Student: The target is a MarR family transcriptional regulator, with this sequence: MTEPLSKRRLKLWIRLLRVTRLAEGDLREFLRVAHQSTLPRFDVMAALHRAGEALTMSELSHQLLVSNGNTTTVVDRLEKDGMVVRTPSVSDRRIVHVAFTAAGRRHFERQAADHEARVNELFARVSAADLDLLDGLLQRMTPASTTPPSTAPASTTPASTTRTTAHDIDG

The starting binder is: GKLERLASLFYQANDIDSKIGKMTDEVVEYQIEGNLGGEEQEKKEKLLKEIREATDKVNEITKIIIEMM

Tutor: Every structure and binding outcome we discuss is computed, and none is measured.

Student: Does the p.Glu4Phe/p.Gly21Asp variant enhance the binder's binding to the target?

Tutor: No, predicted binding falls sharply, so the starting design stays. Binder Glu4 has no lasting contact to lose, but the Gly21 backbone, also in the first helix, hydrogen-bonds to target Arg28. The variant cannot be placed reliably on the target. An aspartate side chain may crowd that close approach, though the two substitutions cannot be judged separately.

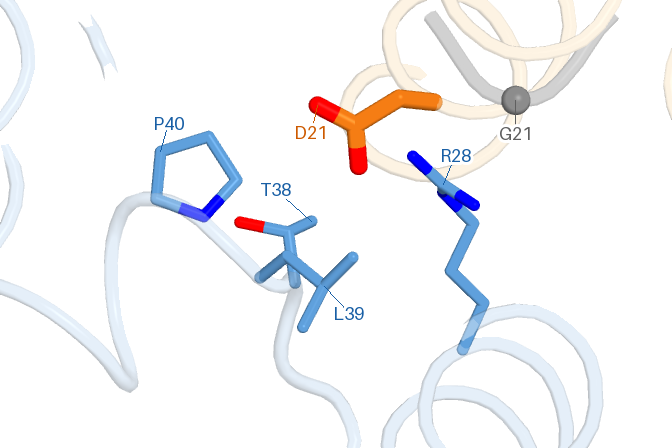
Binder p.Gly21Asp is shown with the old side chain gray, the new one orange, and target Arg28, Thr38, Leu39 and Pro40 blue. Only one of the repeated predictions is pictured each time, with dashes for its possible hydrogen bonds; the text counts only contacts that most of the models share.

Student: Should I expect p.Lys22Phe to leave binding intact, or change it?

Tutor: Expect a change for the better, making this the best design so far. Binder Lys22 only grazes target Arg28, and phenylalanine finds no stable partner, so the contacts do not explain the gain. Removing a positive charge near an arginine might help in this setting.

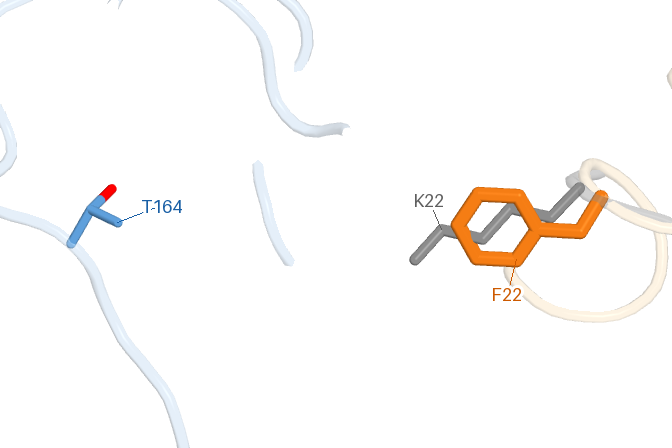
Binder p.Lys22Phe is shown with target Thr164.

Student: Does p.Glu29Gln/p.Ile66Trp make this a better binder?

Tutor: No, a far worse one in the prediction, with no dependable bound arrangement. Binder Glu29 packs against target Thr38 and forms salt bridges with Arg41 and Arg77, while Ile66, in the binder's second helix, just brushes target Arg18. Glutamine keeps roughly the shape of glutamate but lacks its charge. That is a plausible cause, although the bulky tryptophan may contribute.

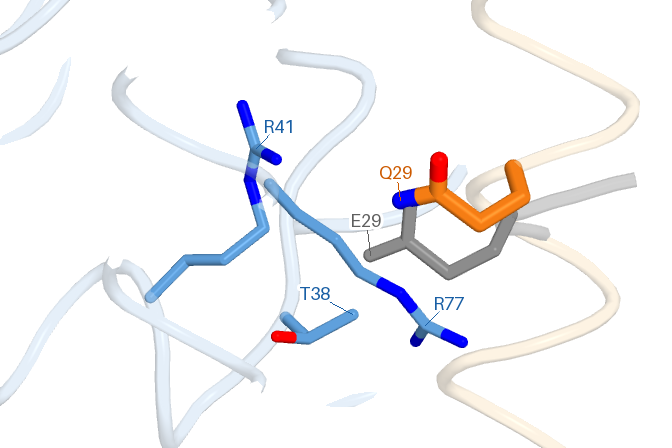
Binder p.Glu29Gln is shown with target Thr38, Arg41 and Arg77.

Student: Does the p.Leu3Tyr variant enhance binding?

Tutor: No, predicted binding is about the same. Near the start of the first helix, binder Leu3 rests against target Lys7 and Leu10. Tyrosine keeps Lys7 and exchanges Leu10 for packing and a hydrogen bond with target Glu3. The trade appears to be even, and Leu3 stays.

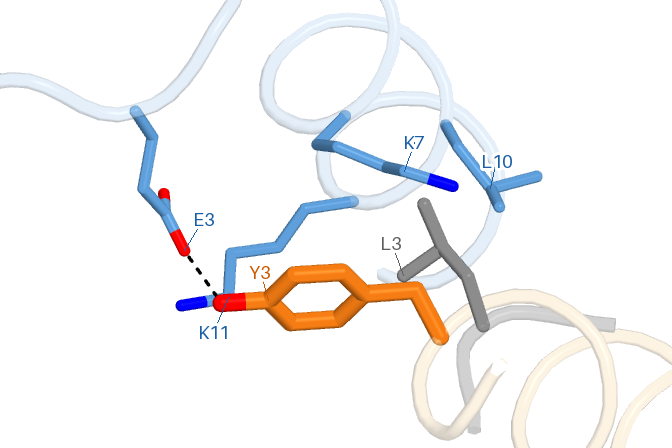
Binder p.Leu3Tyr is shown with target Glu3, Lys7, Leu10 and Lys11.

Student: Should I expect p.Asp25Tyr/p.Glu29Gln/p.Ile66Trp to preserve binding, or change it?

Tutor: Expect it to change, much for the worse. Binder Asp25 normally forms a salt bridge with target Arg28 and sits against Thr38 and Pro40. Tyrosine removes another negative charge facing this arginine-rich surface, and no credible complex emerges. Since the other two substitutions already fare badly together, we cannot tell what tyrosine itself costs.

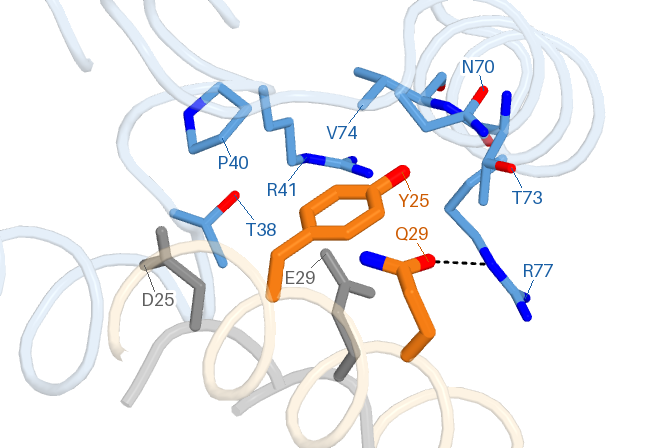
Binder p.Asp25Tyr/p.Glu29Gln is shown with target residues including Thr38, Pro40, Arg41 and Arg77.

Student: Does p.Ala7Met/p.Asn14Asp make this a better binder?

Tutor: Yes, it is predicted to, and both substitutions carry forward. Binder Ala7 only skims target Leu10, whereas the longer methionine packs against Ile14. Binder Asn14 lightly touches target Leu17 and Arg21, whereas aspartate lies against Arg21 and forms a salt bridge with it. The binder also shifts on the target. Hydrophobic contact, charge pairing or both could account for the gain.

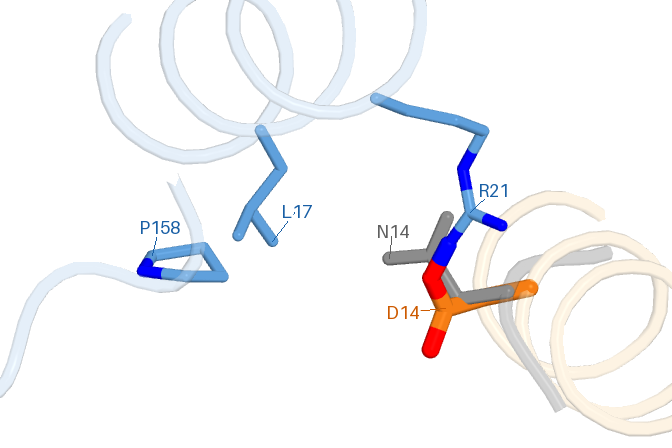
Binder p.Asn14Asp is shown with target Leu17, Arg21 and Pro158.

Student: Does the p.Asp14Ile/p.Phe22Trp/p.Val28Ile variant enhance binding?

Tutor: No, it reduces predicted binding and is set aside. Isoleucine at binder position 14 meets target Leu17 but gives up the Arg21 salt bridge. At binder position 28, isoleucine keeps valine's packing with target Arg32 and Thr38 but loses Ser37. Binder Trp22, like phenylalanine, has no lasting partner. The binder moves, and its Met7 leaves target Ile14. The lost salt bridge is a reasonable suspect, but only one of several.

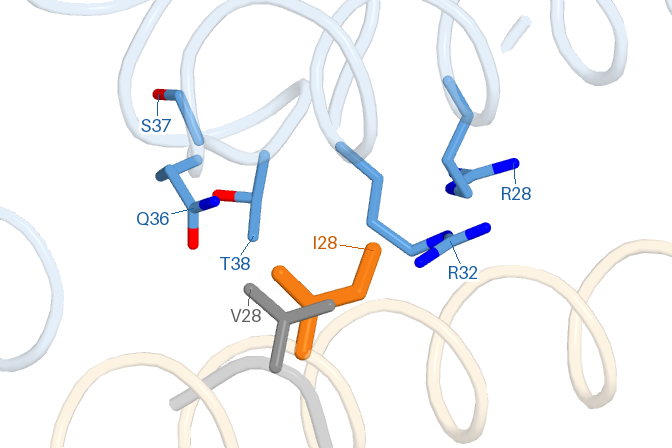
Binder p.Val28Ile is shown with target Arg28, Arg32, Gln36, Ser37 and Thr38.

Student: Should I expect p.Phe22Lys/p.Lys44Leu to leave binding intact, or change it?

Tutor: Change it for the worse, by the prediction, so neither is kept. The restored binder Lys22 grazes target Arg28, and position 44, in the second helix, makes no consistent contact with either side chain. Elsewhere, binder Asp14 loses its packing against target Arg21, and binder Glu29 its hydrogen bond to target Thr38. The effect looks indirect.

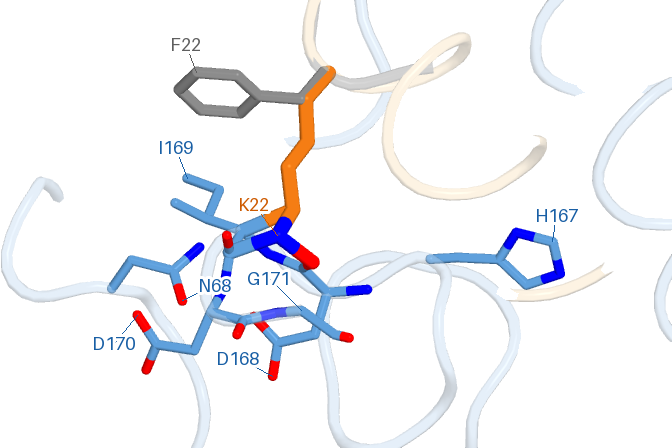
Binder p.Phe22Lys is shown with target Asn68 and His167 through Gly171.

Student: Does p.Ala13Ile/p.Glu29Asp/p.Glu33Gln make this a better binder?

Tutor: No, it is modelled as far worse, with no trustworthy placement. Binder Ala13 and Glu33 have no regular target partners, whereas Glu29 hydrogen-bonds to target Thr38 and pairs with Arg41 and Arg77. Aspartate retains the charge but is one carbon shorter, so reach may matter here. The accompanying substitutions leave that uncertain.

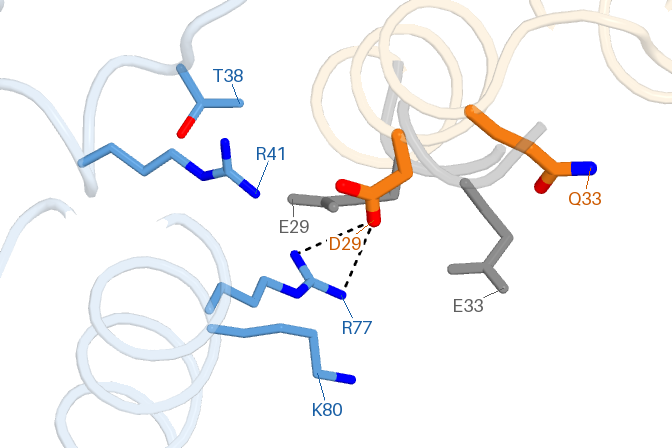
Binder p.Glu29Asp/p.Glu33Gln is shown with target Thr38, Arg41, Arg77 and Lys80.

Student: Does the p.Gly34Lys/p.Lys44Leu variant enhance binding?

Tutor: Yes, it enhances predicted binding and becomes the best design so far. Neither position holds a target contact before or after, so there is no direct explanation. Elsewhere, binder Glu4 gains a salt bridge to target Lys7, binder Leu48 settles against target Arg32, and target Ile14 gains binder Tyr11 while losing Leu6. Replacing a flexible glycine might steady the first helix, but that is conjecture.

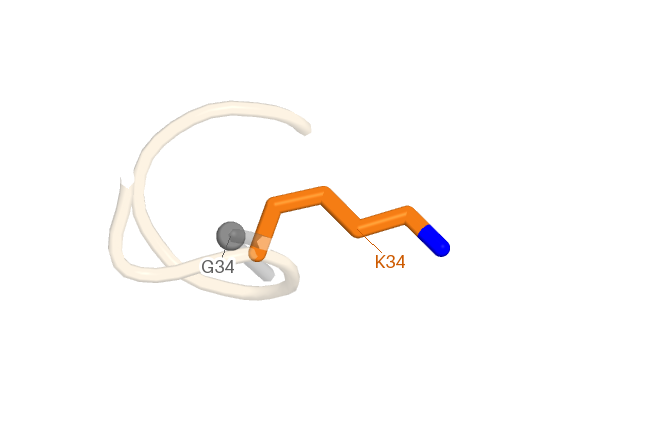
Binder p.Gly34Lys is shown with no target residue close enough to draw.

Student: Should I expect p.Met7Ala/p.Ser18Asp/p.Phe22Lys to preserve binding, or change it?

Tutor: Expect a change for the better, and all three carry forward. At binder position 18, serine's hydrogen bond to target Arg163 becomes a salt bridge from aspartate. Binder Ala7 only brushes target Leu10 and Ile14, where methionine packs, and binder Lys22 again grazes target Arg28. Binder Tyr11 and Val28 lose their packing with target Ile14 and Ser37, respectively. The new charge pair may outweigh these losses, though no variant isolates it.

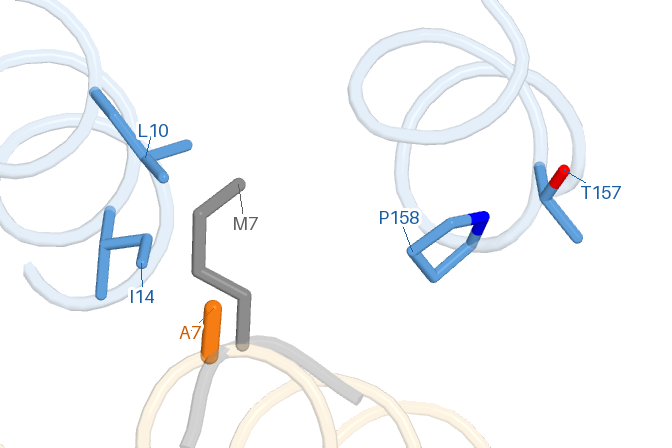
Binder p.Met7Ala is shown with target Leu10, Ile14, Thr157 and Pro158.

Student: Does p.Glu29Arg/p.Leu48Phe make this a better binder?

Tutor: No, a far worse one by computation, with no convincing complex. Arginine puts a positive charge where binder Glu29 pairs with target Arg41 and Arg77, so repulsion is likely. Phenylalanine could also disturb the fit that binder Leu48 has against target Arg32.

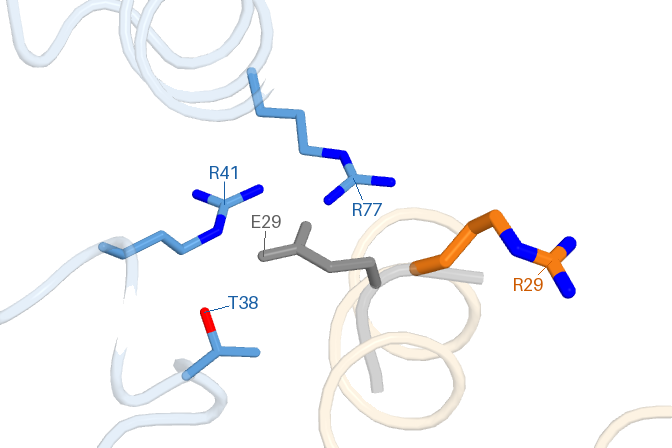
Binder p.Glu29Arg, laid onto the earlier design's pose, is shown with target Thr38, Arg41 and Arg77.

Student: Does the p.Asp25Glu variant enhance binding?

Tutor: No, it greatly reduces predicted binding. Binder Asp25 nestles among target Arg28, Thr38 and Pro40, forming a salt bridge with the arginine. Glutamate has the same charge, yet the binder no longer docks reliably. Because this substitution comes alone, it suggests that the site needs a short side chain and cannot accommodate the extra carbon.

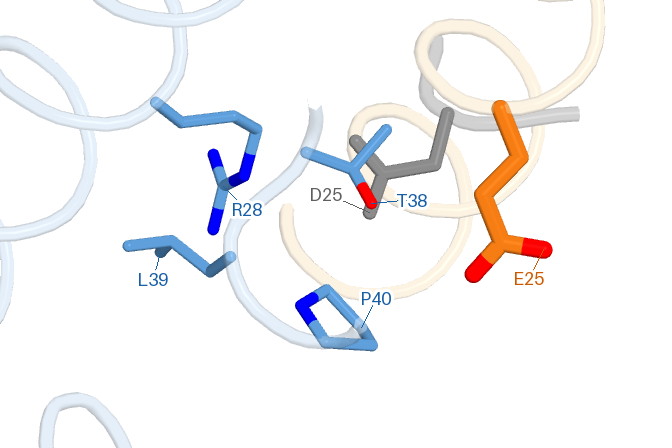
Binder p.Asp25Glu is shown with target Arg28, Thr38, Leu39 and Pro40.

Student: Should I expect p.Gly21Ala to leave binding intact, or change it?

Tutor: Expect a large change for the worse. The backbone hydrogen bond from binder Gly21 to target Arg28 gives way to alanine packing against that arginine, and the binder shifts. Its Phe10, Asp14 and Asp25 lose packing with target Arg18, Arg21 and Arg28, respectively. New contacts, from binder Leu6 to target Ile14 and from binder Thr24 and Val27 to target Arg32, do not compensate. Alanine usually suits a helix better than glycine, but here even a methyl group seems to obstruct the approach.

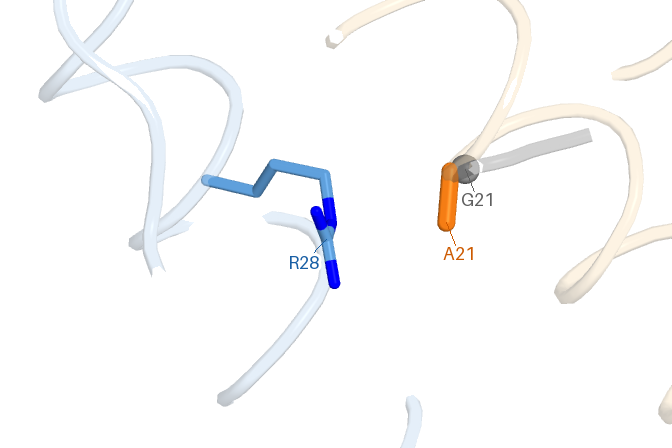
Binder p.Gly21Ala is shown with target Arg28.

Student: Does p.Ala7Ser/p.Asp25Val make this a better binder?

Tutor: No, it is predicted to be far worse, and its position on the target is unresolved. Binder Ala7 has only faint contact with target Leu10 and Ile14, so suspicion falls mainly on valine, which is branched, uncharged and unable to replace the salt bridge from binder Asp25 to target Arg28. A contribution from serine remains possible.

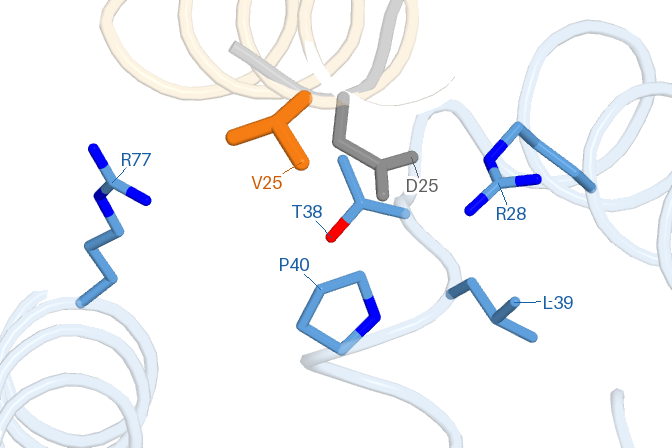
Binder p.Asp25Val, laid onto the earlier design's pose, is shown with target Arg28, Thr38, Leu39, Pro40 and Arg77.

Student: Does the p.Glu26Ser variant enhance binding?

Tutor: No, predicted binding drops steeply, leaving no well-defined complex. Binder Glu26 forms a salt bridge with target Arg77, and serine is short and neutral. With nothing else substituted, that charge pair appears to be important.

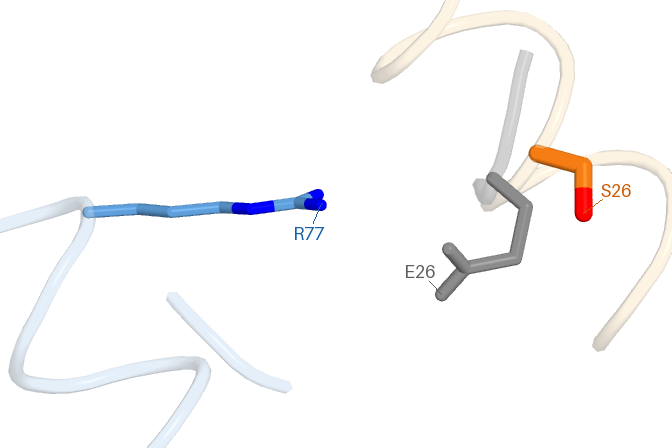
Binder p.Glu26Ser is shown with target Arg77.

Student: Which design is best overall?

Tutor: The one carrying p.Asn14Asp/p.Ser18Asp/p.Gly34Lys/p.Lys44Leu, with positions 7 and 22 back at their starting residues. It is predicted to bind far better than the start, and its interface is modelled with confidence. Its sequence is: GKLERLASLFYQADDIDDKIGKMTDEVVEYQIEKNLGGEEQEKLEKLLKEIREATDKVNEITKIIIEMM

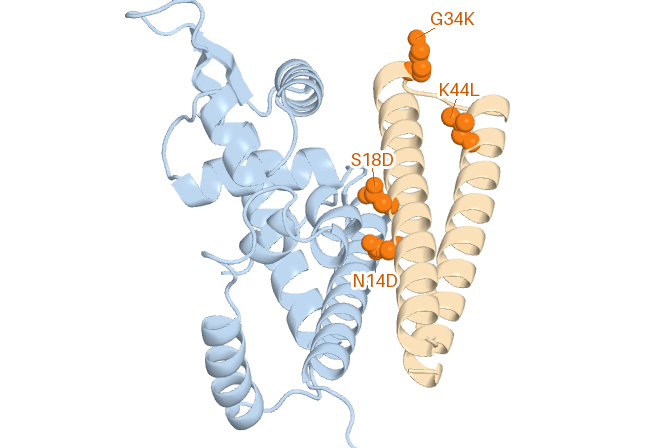
The whole final complex is shown with the target pale blue, the binder pale orange, and side chains that differ from the start as orange spheres.

Student: What does this target want from a binder?

Tutor: The predictions favor an acidic first helix facing the target's arginines: binder Asp14 with Arg21, Asp18 with Arg163, Asp25 with Arg28, Glu26 with Arg77, and Glu29 with Arg41 and Arg77. Size seems to matter alongside charge, with glycine preferred at 21, the short aspartate at 25 and, less certainly, the longer glutamate at 29.

Hydrophobic side chains flank these pairs in the model. Binder Leu3, Phe10, Ile66 and Met69 cover the target's helical stretch from Lys7 to Arg18, where binder Tyr11 also hydrogen-bonds to Trp13, and binder Val28 and Leu48 rest against target Arg32. The second helix adds salt bridges from Glu45 to target Arg32 and from Arg52 to the target's own Glu29.

The predictions argue against adding a side chain at binder position 21, lengthening Asp25 or removing the acid at 26. They also disfavor neutralizing, shortening or reversing the charge of binder Glu29, although that evidence comes only from combined substitutions.